# Side-chain swaps in an antibody Fv against a Sphingobium TUDOR domain protein

Target sequence: MPDRLHKGMRVRWNWGQGVGRGRIAACFDHQVEYRIEGMQVRRNGSRQNPACLVITDTGSEVLKLWSELSAS

Starting Fv: VH: QVQLVQSGGEVKKPGASVKVSCKASGYTYDLYELSWVRQAPGQGLEWMGWIIRMFGKTNYEQKFQGRVTMTTDTSTGTAYMELRSLTSDDTAVYYCARKVLGTPVPSTLYGMDVWGQGTTVTVSS VL: DIQLTQSPDSLAVSLGERATINCKSSQSAVAPYSGKNALAWYQQKPGQPPKLLIYWASNRASGVPDRFSGSGSGTDFTLTISSLQAEDVAVYYCQQKYDATYTFGGGTKVDIK

The predicted pose of the binder on its target:
């Protein structure tokens, strides 16, 4: 797992023409499948690039790879 | 099975505060949004705000901003809603309701699917 | 501010007949990440908390009978009870999430004619 990665860490990501923001709730070093806003979303996590469940600032959720996230 | 159990009814005077508790039982998943919703006698449902248990992040409806405080005690699994400067317009049944955030497949949980039994708060002039 | 308007305010329907409840929003219910409609329907019987019936505009919650269906998109939504039963006497609310906030409709009381 990356050294900076911790539960509750604030992150941002590019989304459409804007920027999403939120906090990391969980991370996975393997493939995971989550139901996100009525959609089935799959991400292939690894120790070097974990799949992160992020709770957005508006109380929604996204599933992103660590490589898609920046510290905010 | 998941249950939300709320504190008992209260009678308050105008100007006082009320603090309602909501305790989750029978459930270990801790990533959820807990909303507080009230209903005045004979009236509809009014959303007051939510708290995300894991982070303590809150979002209050504009009408209640400055008068409401929502908190959680993660060690006991209990959430609290405090409403200050009560008036007779605050007489209502107060509900807590949870919405699970991010569910692993094959879970089917979604929406405000678990509600507390309600707490009646009466503000007598 | 979101306005979520239900119609009618009350409805009387004969047993076995169709009940139709409309919900109209001042703001599109389309969620930014999924493109799905963040619109739910709840049933509330006297002295009870609300019960979730429909989420994402058209998905039935667990244990909800097939006679309940939701439809619509954007700003206009409908709850249909295809064959009203005695236990369906209740008040029905639509609910929208927009940005970080929830709004409930004003409710529709359904009675037996």
């Amino acid at each position: 797992m990356p050294d900076r990665l911790h539960k509750g860490m604030r992150v941002r990501w590019n989304w459409g023409q804007g920027v999403g923001r939120g906090r990391i709730a969980a991370c996975f070093d393997h493939q995971v499948e989550y139901r996100i806003e009525g959609m089935q979303v799959r991400r292939n996590g690894s120790r070097q690039n974990p799949a992160c469940l992020v709770i957005t600032d508006t109380g929604s959720e996204v599933l992103k790879l660590w490589s898609e996230l920046s510290a905010s | 099975q998941v249950q939300l159990v709320q504190s008992g009814g209260e009678v308050k005077k105008p100007g006082a505060s009320v603090k309602v508790s909501c305790k989750a039982s029978g459930y270990t998943y801790d990533l959820y949004e807990l909303s507080w919703v009230r209903q005045a006698p004979g009236q509809g449902l009014e959303w007051m705000g939510w708290i995300i248990r894991m982070f303590g992040k809150t979002n209050y409806e504009q009408k209640f901003q400055g008068r409401v405080t929502m908190t959680t005690d993660t060690s006991t699994g209990t959430a609290y809603m405090e409403l200050r400067s009560l008036t007779s317009d605050d007489t209502a049944v107060y509900y807590c309701a949870r919405k699970v955030l991010g569910t692993p497949v094959p879970s089917t949980l979604y929406g405000m699917d678990v509600w507390g039994q309600g707490t009646t708060v009466t503000v007598s002039s | 501010d979101i306005q979520l308007t239900q119609s009618p305010d009350s409805l009387a329907v004969s047993l076995g007949e169709r009940a139709t409840i409309n919900c109209k929003s001042s703001q599109s219910a389309v969620a930014p990440y999924s493109g799905k409609n963040a619109l739910a329907w709840y049933q509330q019987k006297p002295g009870q908390p609300p019960k979730l019936l429909i989420y994402w505009a058209s998905n039935r919650a667990s244990g909800v009978p097939d006679r309940f269906s939701g439809s619509g998109s954007g700003t206009d939504f409908t709850l249909t009870i295809s064959s009203l039963q005695a236990e369906d006497v209740a008040v029905y609310y639509c609910q929208q999430k927009y940005d970080a906030t929830y709004t409930f409709g004003g409710g529709t009381k359904v009675d037996i004619k």

The target was the hypervirulence associated protein TUDOR domain-containing protein from Sphingobium, possibly just one domain of it. The site lay mostly on strands. Heavy-chain CDR-H1 and CDR-H2 covered target A25, I55 and the D57 to G59 turn, CDR-H3 paired with the backbone of target E33 and R35, and the light chain reached target W15, E37 and T58.

All structures and outcomes here came from model predictions, with nothing measured experimentally. Numbering is sequential along each chain.

## Step 1: heavy-chain L31->F + light-chain Y33->L

This pair was predicted to destabilize the complex strongly. Heavy-chain F31 reached target A26 but lost I55, while light-chain L33 kept target W15 and gave up T56 and V62. Either loss could have mattered, and the starting design remained the running best.

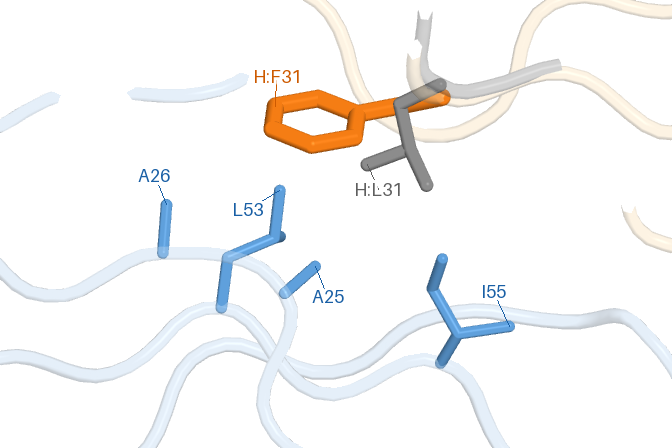
Heavy-chain L31->F by target A25, A26, L53 and I55, with the old side chain gray, the new one orange and target residues blue. Only one of the repeated predictions is pictured each time, with dashes for its possible hydrogen bonds; only those that persist from model to model count as bonds in the text.

## Step 2: heavy-chain K57->L + T103->V + light-chain D99->G

These swaps were predicted to stabilize the complex and were carried forward. Their own contacts hardly changed: heavy-chain L57 still lay against target D57, heavy-chain V103 kept the backbone bond to target R35, and light-chain G99 grazed target T58. New packing elsewhere, on target I24, I36 and E61, may have contributed.

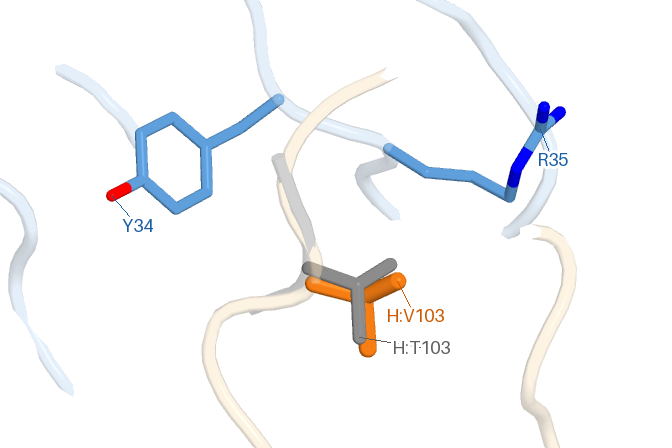
Heavy-chain T103->V beside target Y34 and R35.

## Step 3: heavy-chain L31->W + I52->Q + M54->I

The prediction was a large destabilization. Like phenylalanine before it, heavy-chain W31 reached target A26 and lost I55. Heavy-chain Q52 gained a hydrogen bond to the target G59 backbone, and heavy-chain I54 kept methionine's contacts. Heavy-chain L101 also left target I55, so uncovering that hydrophobic residue may have been costly.

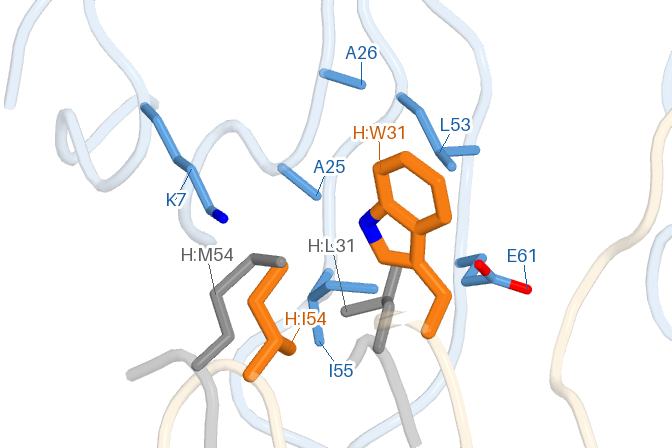
Heavy-chain L31->W + M54->I near target K7, A25, A26 and I55.

## Step 4: heavy-chain V105->A + light-chain K36->N

Predicted to stabilize the complex, both swaps joined the running best. Heavy-chain A105 preserved valine's contacts with target E33, Y34 and Q40. Light-chain N36 hydrogen-bonded to the target E37 backbone, a plausible gain where lysine had made little contact.

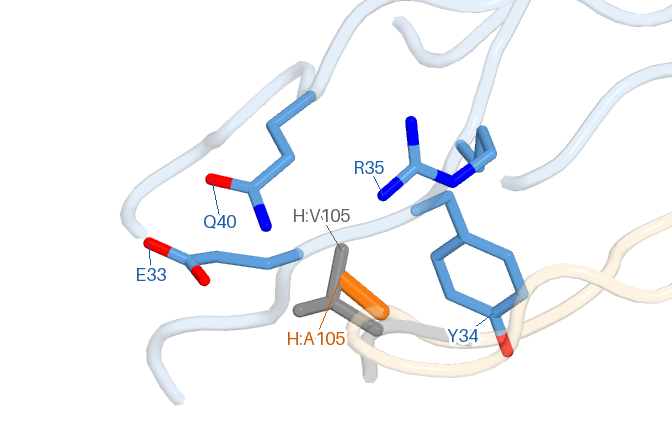
Heavy-chain V105->A with target E33, Y34, R35 and Q40.

## Step 5: heavy-chain L57->Q + V103->W

This combination was predicted to destabilize the complex and was dropped. Heavy-chain Q57 loosened the contact with target D57, and heavy-chain N59 lost its bond to that residue's backbone. Heavy-chain W103 kept the backbone pairing with target R35 but added no packing for its bulk.

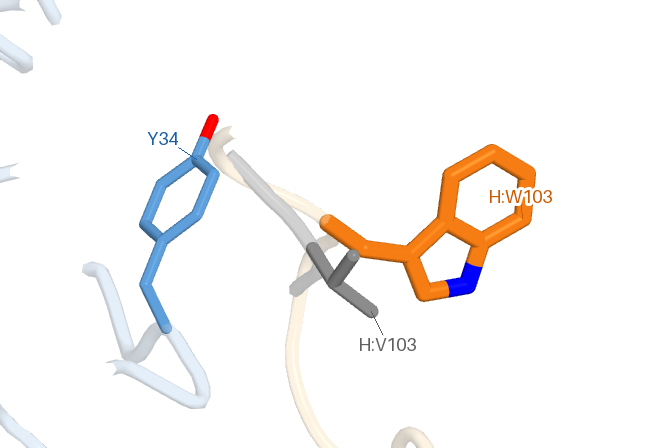
Heavy-chain V103->W next to target Y34.

## Step 6: heavy-chain E33->L + L101->Y + V103->W

Together these were predicted to stabilize the complex, giving a new running best. This time heavy-chain W103 traded the backbone bond to target R35 for a hydrophobic patch of A26, F28, Y34 and L53, a natural partner for an indole ring. Heavy-chain Y101 still covered target I55 and E61 and added a hydrogen bond to the G59 backbone. Heavy-chain position 33 stayed peripheral. The contrast with step 5 suggests that tryptophan's fit depended on the surrounding residues.

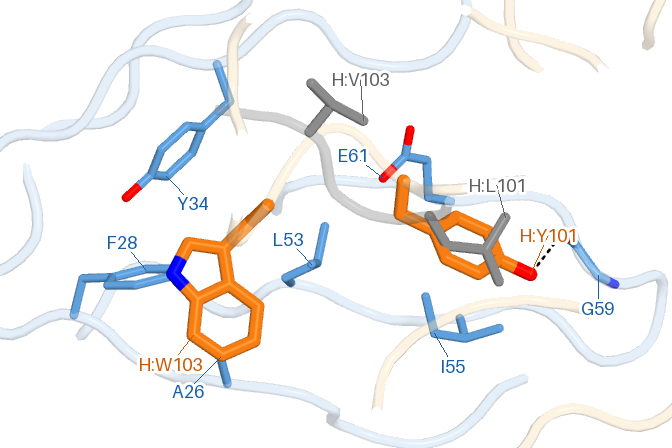
Heavy-chain L101->Y + V103->W among target A26, F28, Y34, L53, I55, G59 and E61.

## Step 7: heavy-chain G102->L + light-chain G99->N

Replacing these glycines was predicted to destabilize the complex severely. Heavy-chain position 102 lost its backbone hydrogen bond to target E61, while light-chain N99 only brushed target T58, as before. CDR-H3 may need glycine's small size or backbone freedom to make that bond.

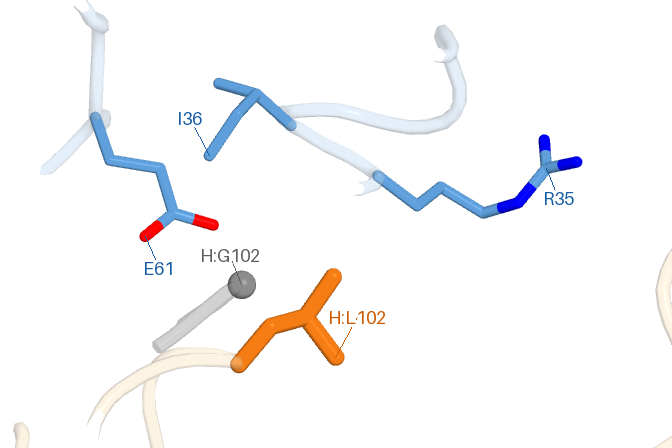
Heavy-chain G102->L near target R35, I36 and E61.

## Step 8: heavy-chain W50->Y + light-chain K97->Y

A large predicted destabilization ruled out this pair. Light-chain K97 had hydrogen-bonded to target S60 and the T58 backbone, and tyrosine found no lasting contact in its place. Heavy-chain Y50 exchanged packing on target T58 for a bond to its backbone. The target turn seemed better served by the broad ring and flexible amine.

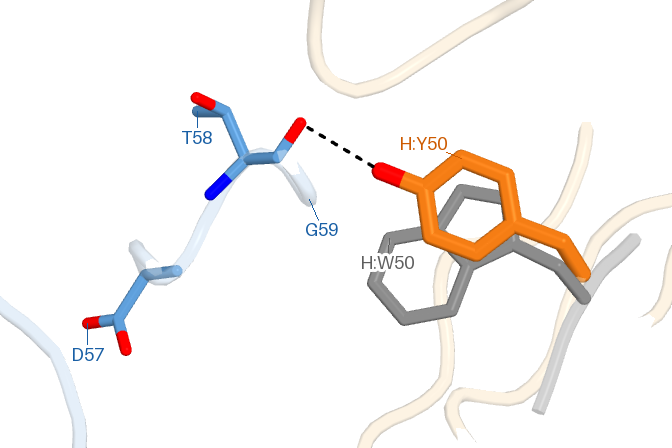
Heavy-chain W50->Y at target D57, T58 and G59.

## Step 9: heavy-chain L57->Q + light-chain P32->E

Both swaps were kept, as the pair was predicted to stabilize the complex. Heavy-chain L57 had largely lost target D57 in step 6, and glutamine now hydrogen-bonded to it, unlike in step 5. Light-chain E32 lay against target W15 as proline had. Heavy-chain L33 and I52 also settled onto target G59 and I55, respectively, so the gain had several possible sources.

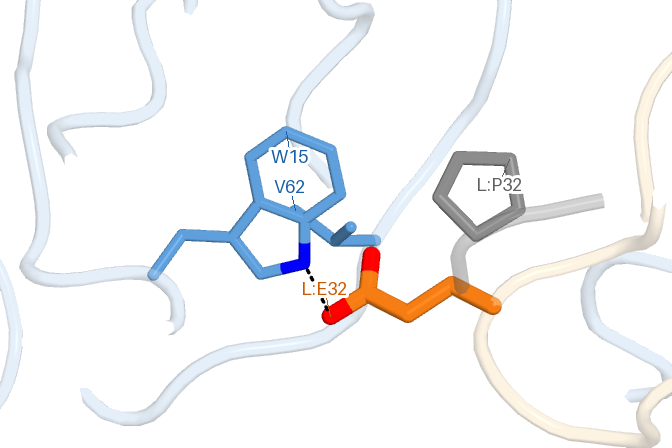
Light-chain P32->E by target W15 and V62, with the old binder laid onto the new pose.

## Step 10: heavy-chain W50->N + N59->S + Y101->R

This set was predicted to destabilize the complex sharply. Neither heavy-chain N50 nor S59 held onto the target. Heavy-chain R101 formed a salt bridge with target E61 but lost tyrosine's contacts with I55 and G59. The charge pair apparently could not make up for two missing aromatic rings.

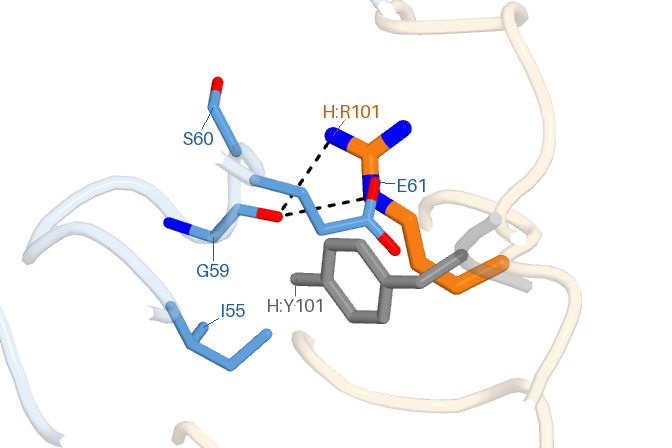
Heavy-chain Y101->R with target I55, G59, S60 and E61.

## Step 11: heavy-chain I52->Q + F55->E + light-chain S34->V

Strong destabilization was predicted, and the pose was too uncertain to read new contacts from. In the running best, heavy-chain F55 covered target G8, R23, I24, A25 and I55, heavy-chain I52 also met target I55, and light-chain S34 bonded to the target E37 backbone. Polar groups over the hydrophobic patch were a possible cause.

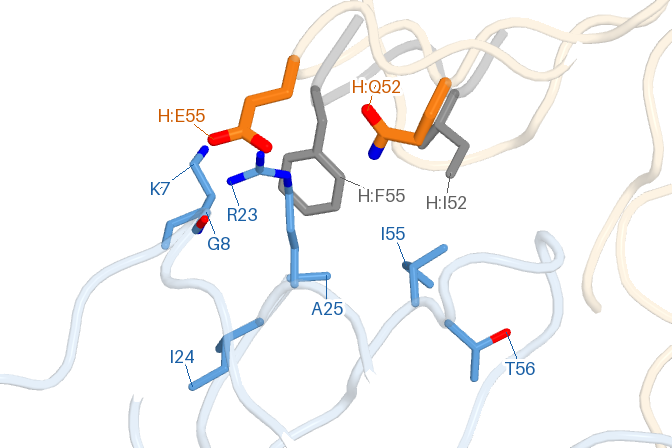
Heavy-chain F55->E + I52->Q, laid onto the earlier design's pose, near target G8, R23, A25 and I55.

## Step 12: heavy-chain L31->Y + I52->L

The complex was predicted to be greatly destabilized. Both positions kept their packing, and heavy-chain Y31 even added a hydrogen bond to target E61. The damage may have been indirect, since heavy-chain F55 came off target A25 and I55, and heavy-chain Q57 lost its bond to target D57.

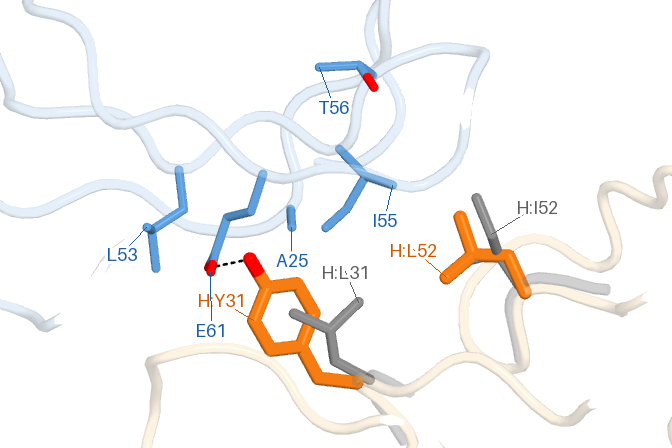
Heavy-chain L31->Y + I52->L beside target A25, I55 and E61.

## Step 13: heavy-chain N59->F + Y110->W + light-chain E32->S

Predicted stability was essentially unchanged, so the running best stood. Heavy-chain F59 lost a marginal contact with target D57, heavy-chain W110 eased off target E37, and light-chain S32 still met target W15. These positions appeared fairly tolerant.

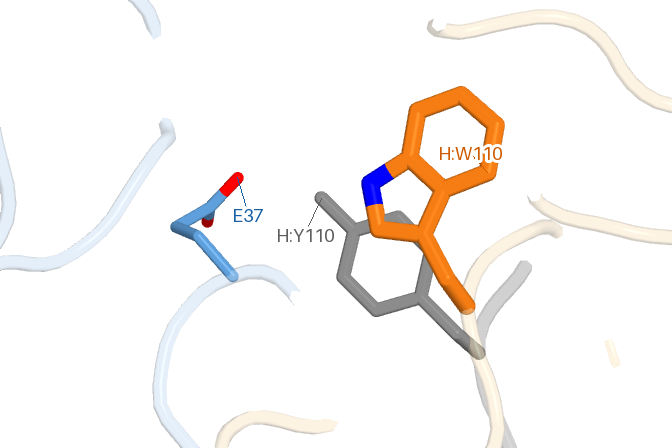
Heavy-chain Y110->W next to target E37.

## Step 14: heavy-chain F55->S + Y101->F

These swaps were predicted to destabilize the complex. Heavy-chain S55 merely skimmed target R23, abandoning phenylalanine's broad footprint. Heavy-chain F101 kept the ring packing but, lacking a hydroxyl, lost the bond to the target G59 backbone. The two effects could not be separated.

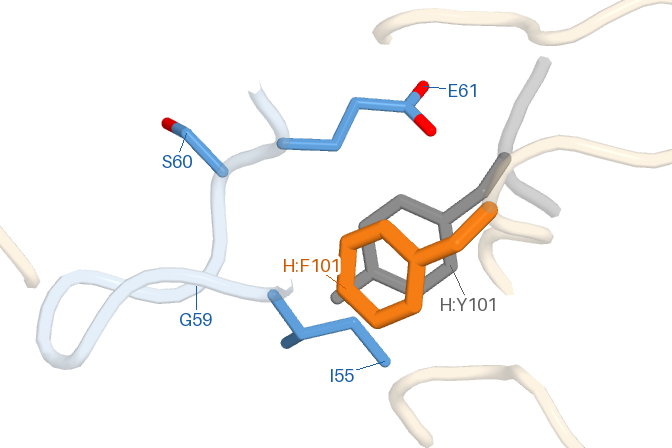
Heavy-chain Y101->F by target I55, G59, S60 and E61.

## Step 15: heavy-chain Q57->E + light-chain A31->S

The prediction was about neutral, and neither swap was kept. Heavy-chain E57 gained a salt bridge to target R23 but sat near the like charge of target D57, so attraction and repulsion may have cancelled. Light-chain position 31 stayed at the fringe of target E37.

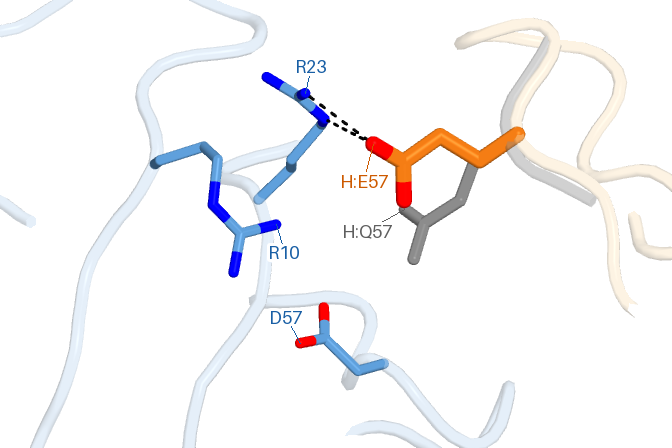
Heavy-chain Q57->E with target R10, R23 and D57.

## Step 16: heavy-chain L31->I + F55->E

This pair was predicted to destabilize the complex heavily. Heavy-chain E55 formed a salt bridge with target R23 but lost the rest of phenylalanine's contacts, and heavy-chain I31 lost target I55. The pose shifted, and heavy-chain M54 left target K7 and A25. Again, charge pairing seemed a poor substitute for nonpolar cover.

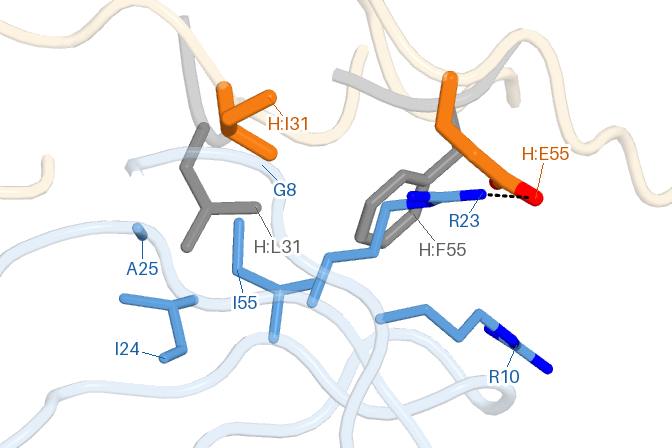
Heavy-chain F55->E + L31->I near target R23, A25 and I55, with the old binder laid onto the new pose.

## Step 17: heavy-chain Y101->L + W103->G

The computed result was a large destabilization. Heavy-chain L101 held only target I55, heavy-chain G103 vacated the patch around target F28, and heavy-chain G102 lost its bond to target E61. Renewed backbone pairing between heavy-chain A105 and target E33 evidently did not compensate.

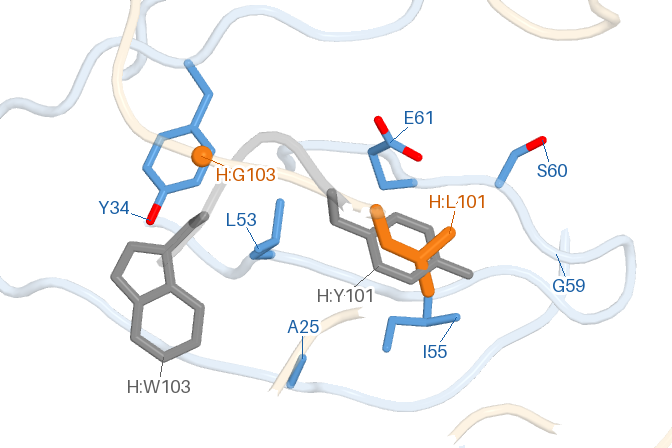
Heavy-chain Y101->L + W103->G among target Y34, L53, I55, G59 and E61.

## Step 18: heavy-chain Y101->L + W103->V

Undoing these two swaps from step 6 was predicted to destabilize the complex, though less than step 17 did. Tryptophan's packing and tyrosine's hydrogen bond were gone, but heavy-chain V103 regained the backbone bond to target R35, and heavy-chain L101 touched both target I55 and E61. Only heavy-chain position 103 differed from step 17, so valine was favored over glycine in this background.

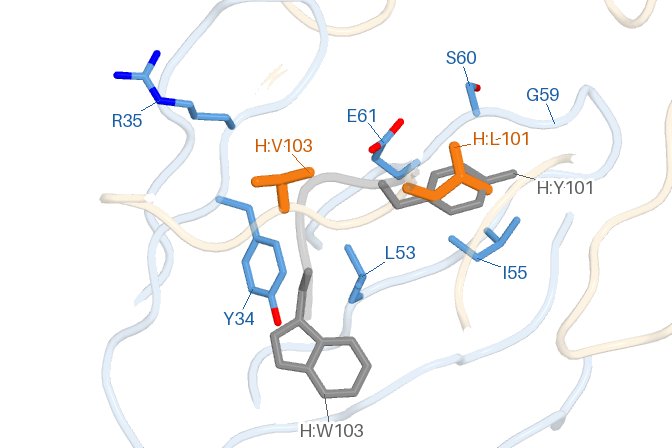
Heavy-chain Y101->L + W103->V among target Y34, R35, I55 and E61.

## The final design

The best design overall came from step 9 and was predicted to form a far more stable complex than the start. It carried heavy-chain E33->L + K57->Q + L101->Y + T103->W + V105->A and light-chain P32->E + K36->N + D99->G.

Final Fv: VH: QVQLVQSGGEVKKPGASVKVSCKASGYTYDLYLLSWVRQAPGQGLEWMGWIIRMFGQTNYEQKFQGRVTMTTDTSTGTAYMELRSLTSDDTAVYYCARKVYGWPAPSTLYGMDVWGQGTTVTVSS VL: DIQLTQSPDSLAVSLGERATINCKSSQSAVAEYSGNNALAWYQQKPGQPPKLLIYWASNRASGVPDRFSGSGSGTDFTLTISSLQAEDVAVYYCQQKYGATYTFGGGTKVDIK

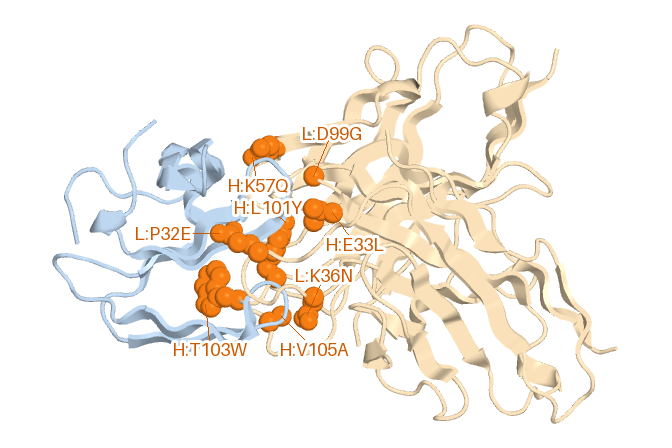
The whole final complex, target pale blue and binder pale orange, with side chains that differ from the start as orange spheres.

## What this target wants from a binder

The predictions favored hydrophobic cover over target A25 and I55, supplied by heavy-chain L31, I52 and F55. In CDR-H3 they favored heavy-chain Y101, G102 and W103 together: a ring that also hydrogen-bonds to target G59, a glycine whose backbone reaches target E61, and a large aromatic on target A26, F28, Y34 and L53. Around target T58 they favored heavy-chain W50 for packing and light-chain K97 as a hydrogen-bond donor. Heavy-chain positions 57, 59 and 110 and light-chain positions 31 and 32 looked more forgiving.

Since swaps came in groups, advice on single positions is inferred. The predictions argued against aromatic or beta-branched replacements for heavy-chain L31, small or acidic residues at heavy-chain 55, bulk at heavy-chain 102, and trading an aromatic ring's packing for a salt bridge.